The starting design was a 94-residue minibinder against the ribonuclease P protein component from Peptoniphilaceae.

Starting design: EEPYIEIENKGEKPSKEEALKILSEAVKKMPKVAETNVYIKLGDMDLQLFKEGNKVYMSLIIFDEKKKHPSQKMETVELKDLDLSKLIDKLFEQ

Target: MDKKYFLKKDNDFKKVYKKRKTFGNRNYTLYIRRNGLDHSRMGFSINKKVGKAVVRNKIKRRLRVLYGEVFSNLPIGYDLVVVVKNNVPDMTFGEMKSSFNHLMRVSKMIKRDKRS

This is the structural model for those sequences.
């Protein structure tokens, strides 16, 4: 995926946190802000308490895959921050995917219609 | 279709006593169903409670303007052992 579809700058994360609309489940919290761009961006917040650097990088890579899988179904014009909770290192990829997709549905970032 | 209870306390960073009062009121509003999500915004903190079956998962997410990302603290307890004052003390421990 093009780098422009990721939220990376500290100030951009802070803008989302400042005027945040919040959704979540026991594994993730999603913060959402309209951005005024012609595309959406996703950032990942993985605190050091989640695990060591190798573990955090593994989680980040998996979340980037999951983001790529839903990317074409996301609405345009949102900055999204996924905060990873401390229990996620214990999850399989399948469990991470199921919970990530649940997060996208309850936040209304993806629709339930899965024809293709 | 999971029930959501959202409470927002705008303004200053709350004391532990204020957070406990707000959380206690939110818990009283929890539906009797097995799964319940409670979101409480307390200035620069988000307090979240997720009731699933016999367990309660509670998270405190703390924002700091001087930091890149929020910090977090989490606790899990059995529903029968739920003590809001004890949980708040653990979450606010610095």
């Amino acid at each position: 995926m093009d780098k422009k579809y990721f939220l990376k700058k500290d100030n951009d994360f802070k803008k989302v946190y400042k005027k945040r609309k919040t959704f979540g489940n026991r594994n993730y919290t999603l913060y959402i802000r309209r951005n005024g761009l012609d595309h959406s961006r996703m950032g990942f917040s993985i605190n050091k308490k989640v695990g060591k650097a190798v573990v955090r990088n593994k989680i980040k890579r998996r979340l980037r895959v999951l983001y790529g899988e839903v990317f074409s179904n996301l609405p345009i014009g949102y900055d999204l921050v996924v905060v990873v909770k401390n229990n996620v290192p214990d999850m399989t990829f399948g469990e991470m995917k199921s919970s990530f997709n649940h997060l996208m549905r309850v936040s209304k970032m993806i629709k339930r219609d899965k024809r293709s | 279709e999971e029930p959501y209870i959202e409470i927002e306390n705008k303004g200053e960073k709350p004391s532990k006593e204020e957070a406990l009062k707000i959380l206690s009121e939110a818990v009283k509003k929890m539906p009797k169903v097995a799964e319940t999500n409670v979101y409480i915004k307390l200035g620069d903190m988000d307090l979240q409670l997720f009731k699933e079956g016999n367990k309660v998962y509670m998270s405190l997410i703390i924002f700091d303007e001087k930091k890149k990302h929020p910090s977090q603290k989490m606790e899990t307890v059995e529903l029968k052992d739920l003590d809001l004052s004890k949980l708040i003390d653990k979450l606010f421990e610095q």

The binder laid its sheet across the target, with Y39, F50 and Y57 against target G24, N25 and R26. Binder D46 formed a salt bridge with target R20, and binder Q48 hydrogen-bonded to target T29 and K85. A binder loop, F63 through P70, reached the target helix bearing D10, F13, K14 and Y17. All structures and binding effects described here were computed, and none has been tested by experiment.

The first design made the change P70Y, at a loop proline that rested against target Y17. Predicted affinity decreased sharply, and the starting design remained the baseline. The binder could not be placed reliably, so there were no new contacts to interpret. The tyrosine may have been too bulky for this spot.

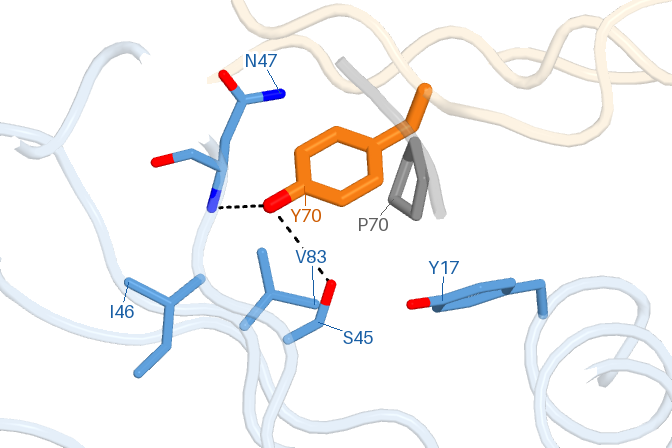
P70Y near target Y17, S45 and V83, with the old side chain gray, the new one orange and target residues blue. Here and below, any dashes link polar atoms that lie close in one sampled model; a bond that most other predictions lack is treated as absent in the text.

F50D/P70V replaced a third-strand ring lying on target G24 and N25, along with the proline beside target Y17. The pair lowered predicted affinity. D50 formed a salt bridge with target R26, while V70 touched target Y17 and V83 and hydrogen-bonded through its backbone to target S45 and N47. However, the binder shifted, and its D46 lost the salt bridge to target R20. Losing either the aromatic packing or the proline's rigidity could have been responsible.

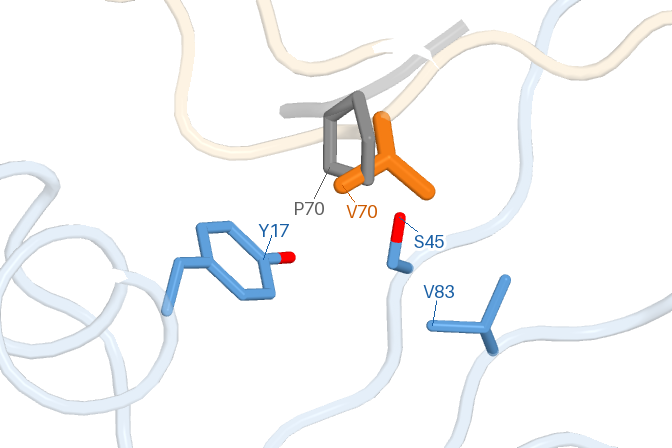
P70V with target Y17, S45 and V83.

Y39I changed a second-strand tyrosine that lay against target G24 and hydrogen-bonded to its backbone. Predicted affinity increased, and this design became the baseline. I39 packed against target T22, and binder P70 gained contact with target V83. A compact, branched side chain that favors strands may have let the surfaces fit better, outweighing the lost hydrogen bond.

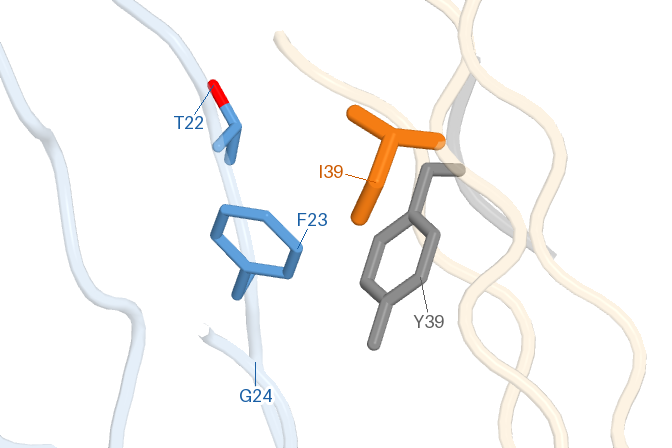
Y39I beside target T22, F23 and G24.

Y57F/K68D altered a fourth-strand tyrosine resting on target R26 and a loop lysine that touched target D10 and F13, salt-bridged to D10 and hydrogen-bonded to the target K8 backbone. A large decrease in predicted affinity followed. F57 still lay on target R26, but D68 lost both polar interactions and put a negative charge beside target D10. Repulsion seemed the likelier cause, although the changes were not separated.

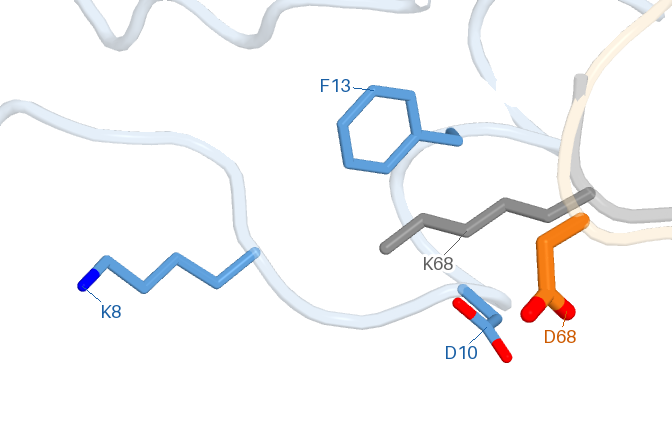
K68D with target K8, D10 and F13.

E6N changed a first-strand glutamate that only grazed target F23. Predicted affinity rose, and N6 joined I39 in the baseline. The asparagine hydrogen-bonded to the backbone of target T22 and settled against F23, while binder E1 gained salt bridges to target R105 and R112. A short, neutral amide, able to donate as well as accept hydrogen bonds, probably suited this exposed backbone better than a carboxylate.

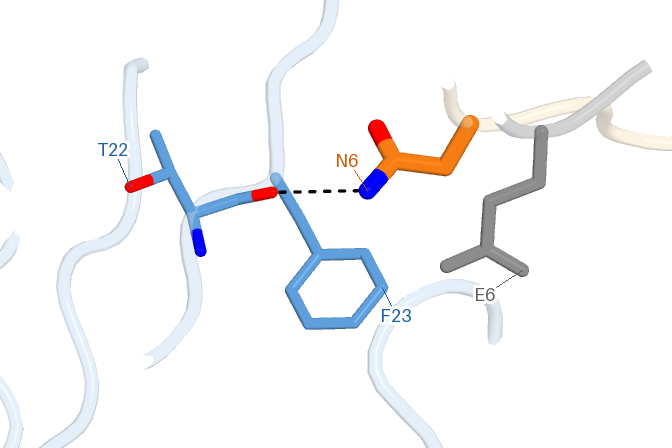
E6N alongside target T22 and F23.

F63M/H69W replaced two loop residues: F63 sat against target Y17 and Y31, and H69 touched target F13 and S45, hydrogen-bonding to the latter. Predicted affinity decreased steeply. M63 kept only target Y17, while W69 added target F44 but gave up the hydrogen bond. Reduced aromatic packing, the lost polar contact or both may have explained the drop.

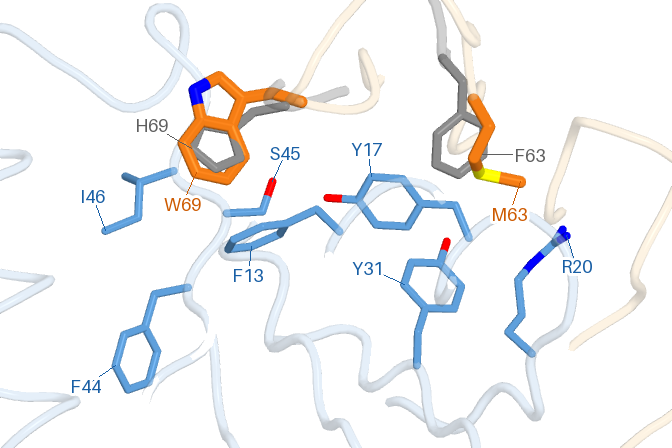
H69W and F63M among target F13, Y17, Y31, F44 and S45.

K68Y exchanged the lysine that engaged target K8, D10 and F13 for an aromatic residue. This greatly reduced predicted affinity. Y68 still touched target D10, but the salt bridge, the backbone hydrogen bond and the contact with target F13 were gone. Since tyrosine is uncharged, losing the lysine's interactions appeared costly even without added repulsion.

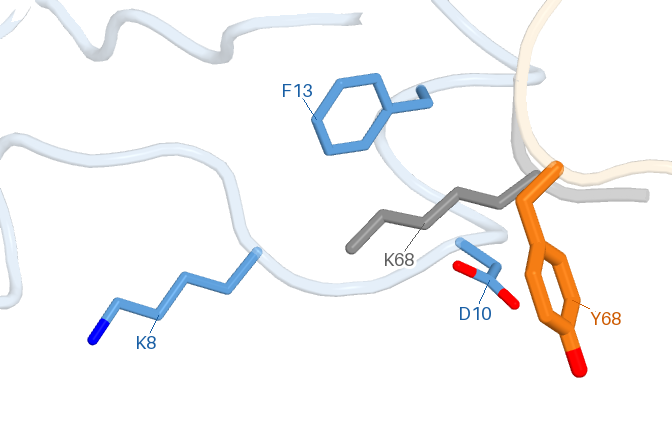
K68Y near target K8, D10 and F13.

E1D shortened the binder's N-terminal residue, which formed salt bridges with target R105 and R112. Predicted affinity was essentially unchanged, and the baseline kept E1. D1 paired with target R105 alone, suggesting that the second bridge added little at a presumably mobile chain end.

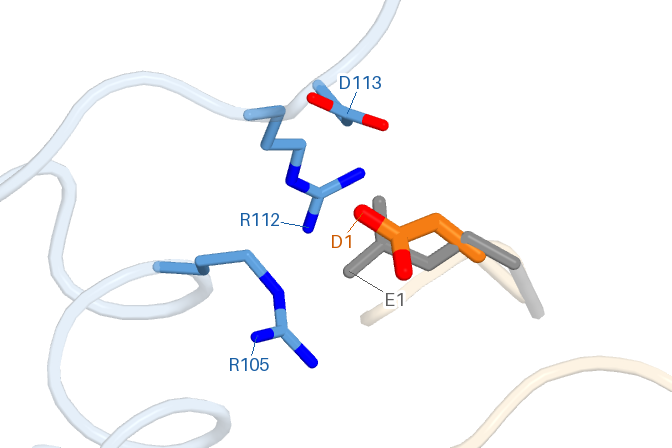
E1D with target R105, R112 and D113.

In E8Y/N37Q, the original first-strand glutamate touched target T22 and hydrogen-bonded to its backbone, and the second-strand asparagine lay against target G24. Predicted affinity decreased. Q37 gained a hydrogen bond to the backbone of target G24, but Y8 found no lasting partner, and binder E1 lost both salt bridges. Releasing target T22 was a plausible cause, though neither change was tried alone.

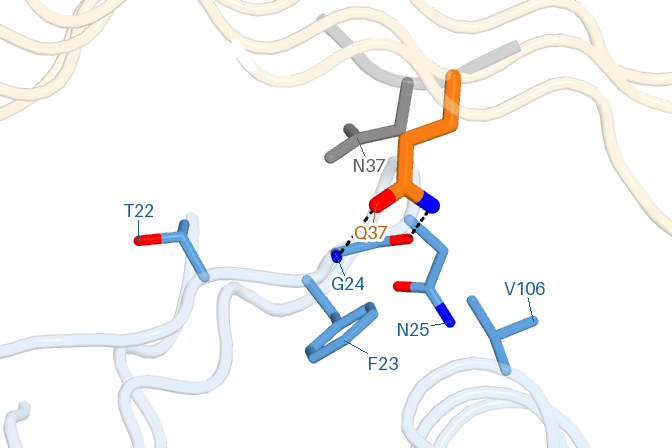
N37Q near target F23, G24 and N25.

E35D trimmed a second-strand glutamate that lay against target H102 and hydrogen-bonded to it. The result was a decrease in predicted affinity. D35 made only glancing contact with the histidine. With the charge preserved, the missing methylene probably left the carboxylate short of its partner.

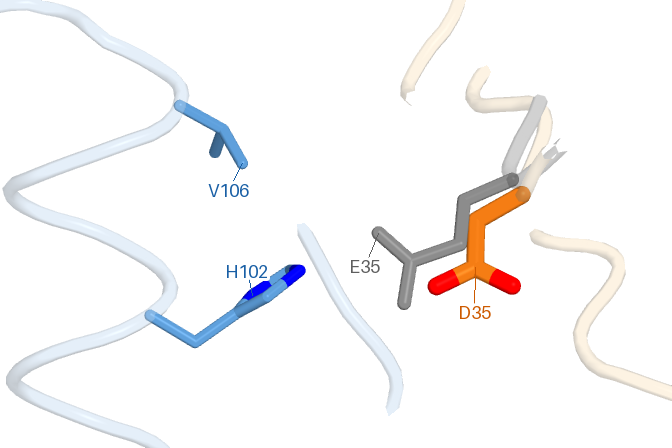
E35D with target H102 and V106.

K68R put arginine in place of the lysine contacting target K8, D10 and F13. Predicted affinity held steady, so K68 stayed in the baseline. R68 reproduced the backbone hydrogen bond, the packing and the salt bridge. Together with the aspartate and tyrosine variants, this pointed to a preference for a long, positively charged side chain.

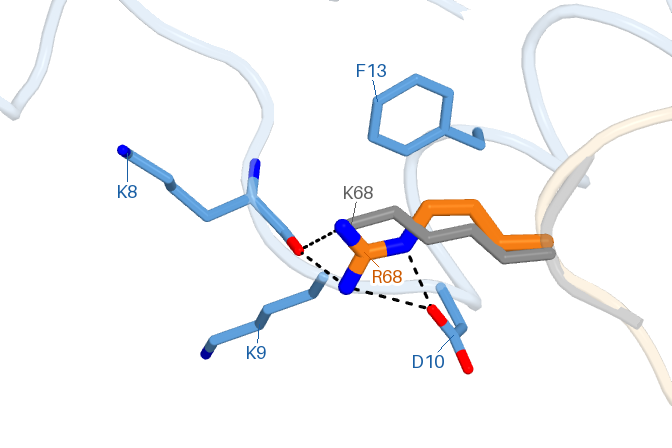
K68R beside target K8, K9, D10 and F13.

K67R changed the neighboring loop lysine, which just brushed target K14. There was no appreciable change in predicted affinity, and the baseline stood. R67 was equally peripheral, so the exchange probably had little to act on.

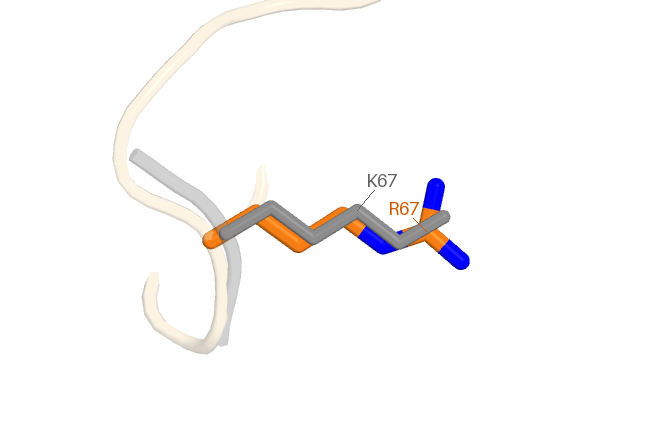
K67R, with no target residue near enough to be shown.

K41N/Q72V replaced a second-strand lysine loosely adjoining target K19, R20 and T22, and a fifth-strand glutamine that touched target K85 and hydrogen-bonded to the target V84 backbone. The combination increased predicted affinity, and both changes entered the baseline. N41 only skimmed target R20, the V72 backbone hydrogen-bonded to target N86, and binder M74 gained contact with target N87. Removing a positive charge near a basic patch may have helped, as may placing valine in a strand, but their contributions could not be told apart.

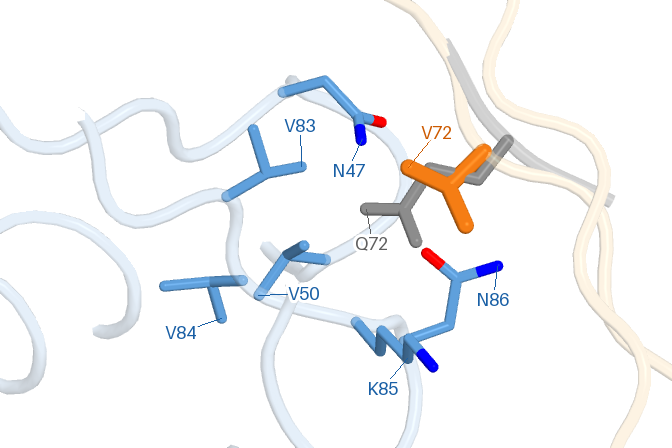
Q72V near target V83, V84, K85 and N86.

Y4W enlarged a first-strand tyrosine that lay on target H102 and V106 and hydrogen-bonded to the target G24 backbone. Predicted affinity fell substantially. W4 kept the packing and extended it to target G24 and N25, but lost the hydrogen bond, and binder E8 lost contacts with target T22. The extra surface apparently could not make up for those interactions.

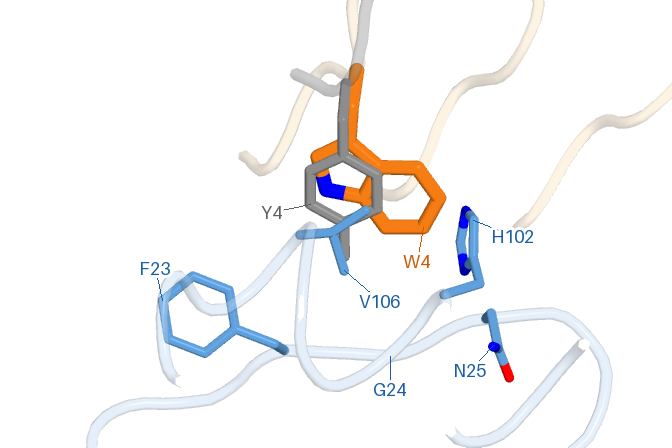
Y4W among target G24, N25, H102 and V106.

E65M changed a loop glutamate whose backbone hydrogen-bonded to target K14. The decrease in predicted affinity was large. M65 lay against target K14, Y17 and K18 without that bond, and the binder moved, losing first-strand contacts with target F23 and G24. The glutamate's charge may have complemented this lysine-rich helix, or the new packing may have drawn the binder out of position.

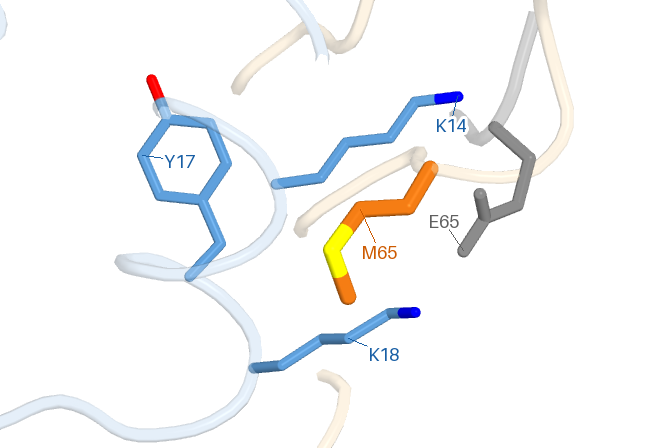
E65M with target K14, Y17 and K18.

P70T replaced the proline that now touched target Y17 and V83. Predicted affinity stayed about level, and the baseline retained P70. T70 kept target Y17 and hydrogen-bonded to target S45 through both backbone and side chain, while binder H69 lost its own bond to S45 and its contact with target F13. Gains and losses may have canceled, and a small residue seemed to fit where tyrosine had not.

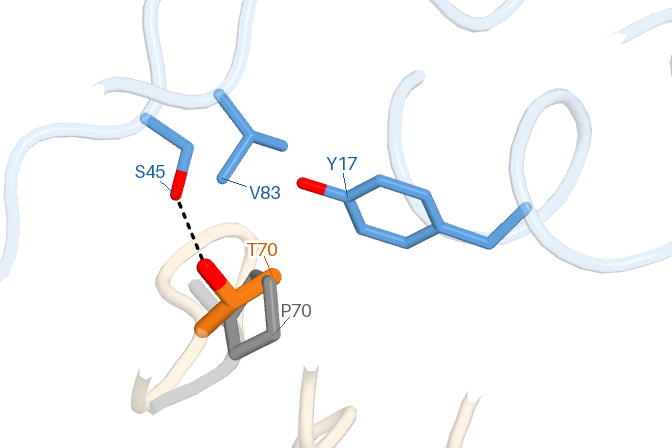
P70T beside target Y17, S45 and V83.

The best design overall was E6N/Y39I/K41N/Q72V, with a confidently modeled interface and far higher predicted affinity than the start.

Final design: EEPYINIENKGEKPSKEEALKILSEAVKKMPKVAETNVIINLGDMDLQLFKEGNKVYMSLIIFDEKKKHPSVKMETVELKDLDLSKLIDKLFEQ

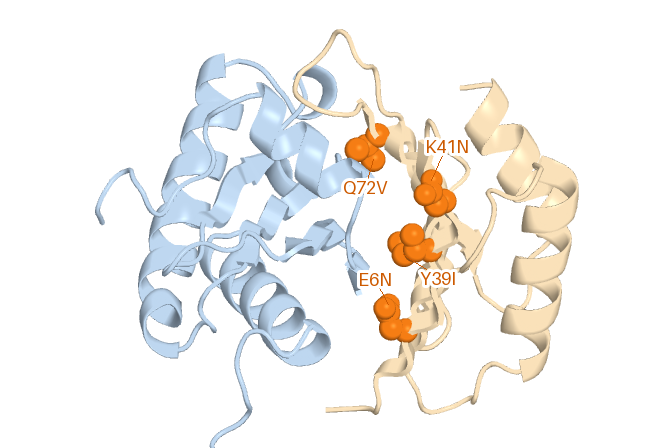
The final complex, with the target pale blue, the binder pale orange and the side chains of E6N/Y39I/K41N/Q72V as orange spheres.

Along target T22 to G24, the predictions favored a binder sheet offering well-placed hydrogen bonds and limited bulk: tyrosine at position 4, asparagine at 6, isoleucine at 39 and probably glutamate at 8. Binder position 35 needed glutamate's reach toward target H102. Binder D46, Q48, F50 and Y57 supplied the central polar and aromatic contacts, though their individual worth was not isolated, and N41 and V72 were favored as a pair.

In the binder loop, the predictions favored lysine or arginine at 68 facing target D10, glutamate at 65, and a small residue such as proline or threonine at 70 against target Y17, with F63 and H69 preferred together over the pair tried. They disfavored an acidic or aromatic residue at 68, tyrosine at 70, tryptophan at 4 and methionine at 65. Those last two touched more of the target yet lowered predicted affinity, suggesting that added packing here should not come at the expense of existing hydrogen bonds.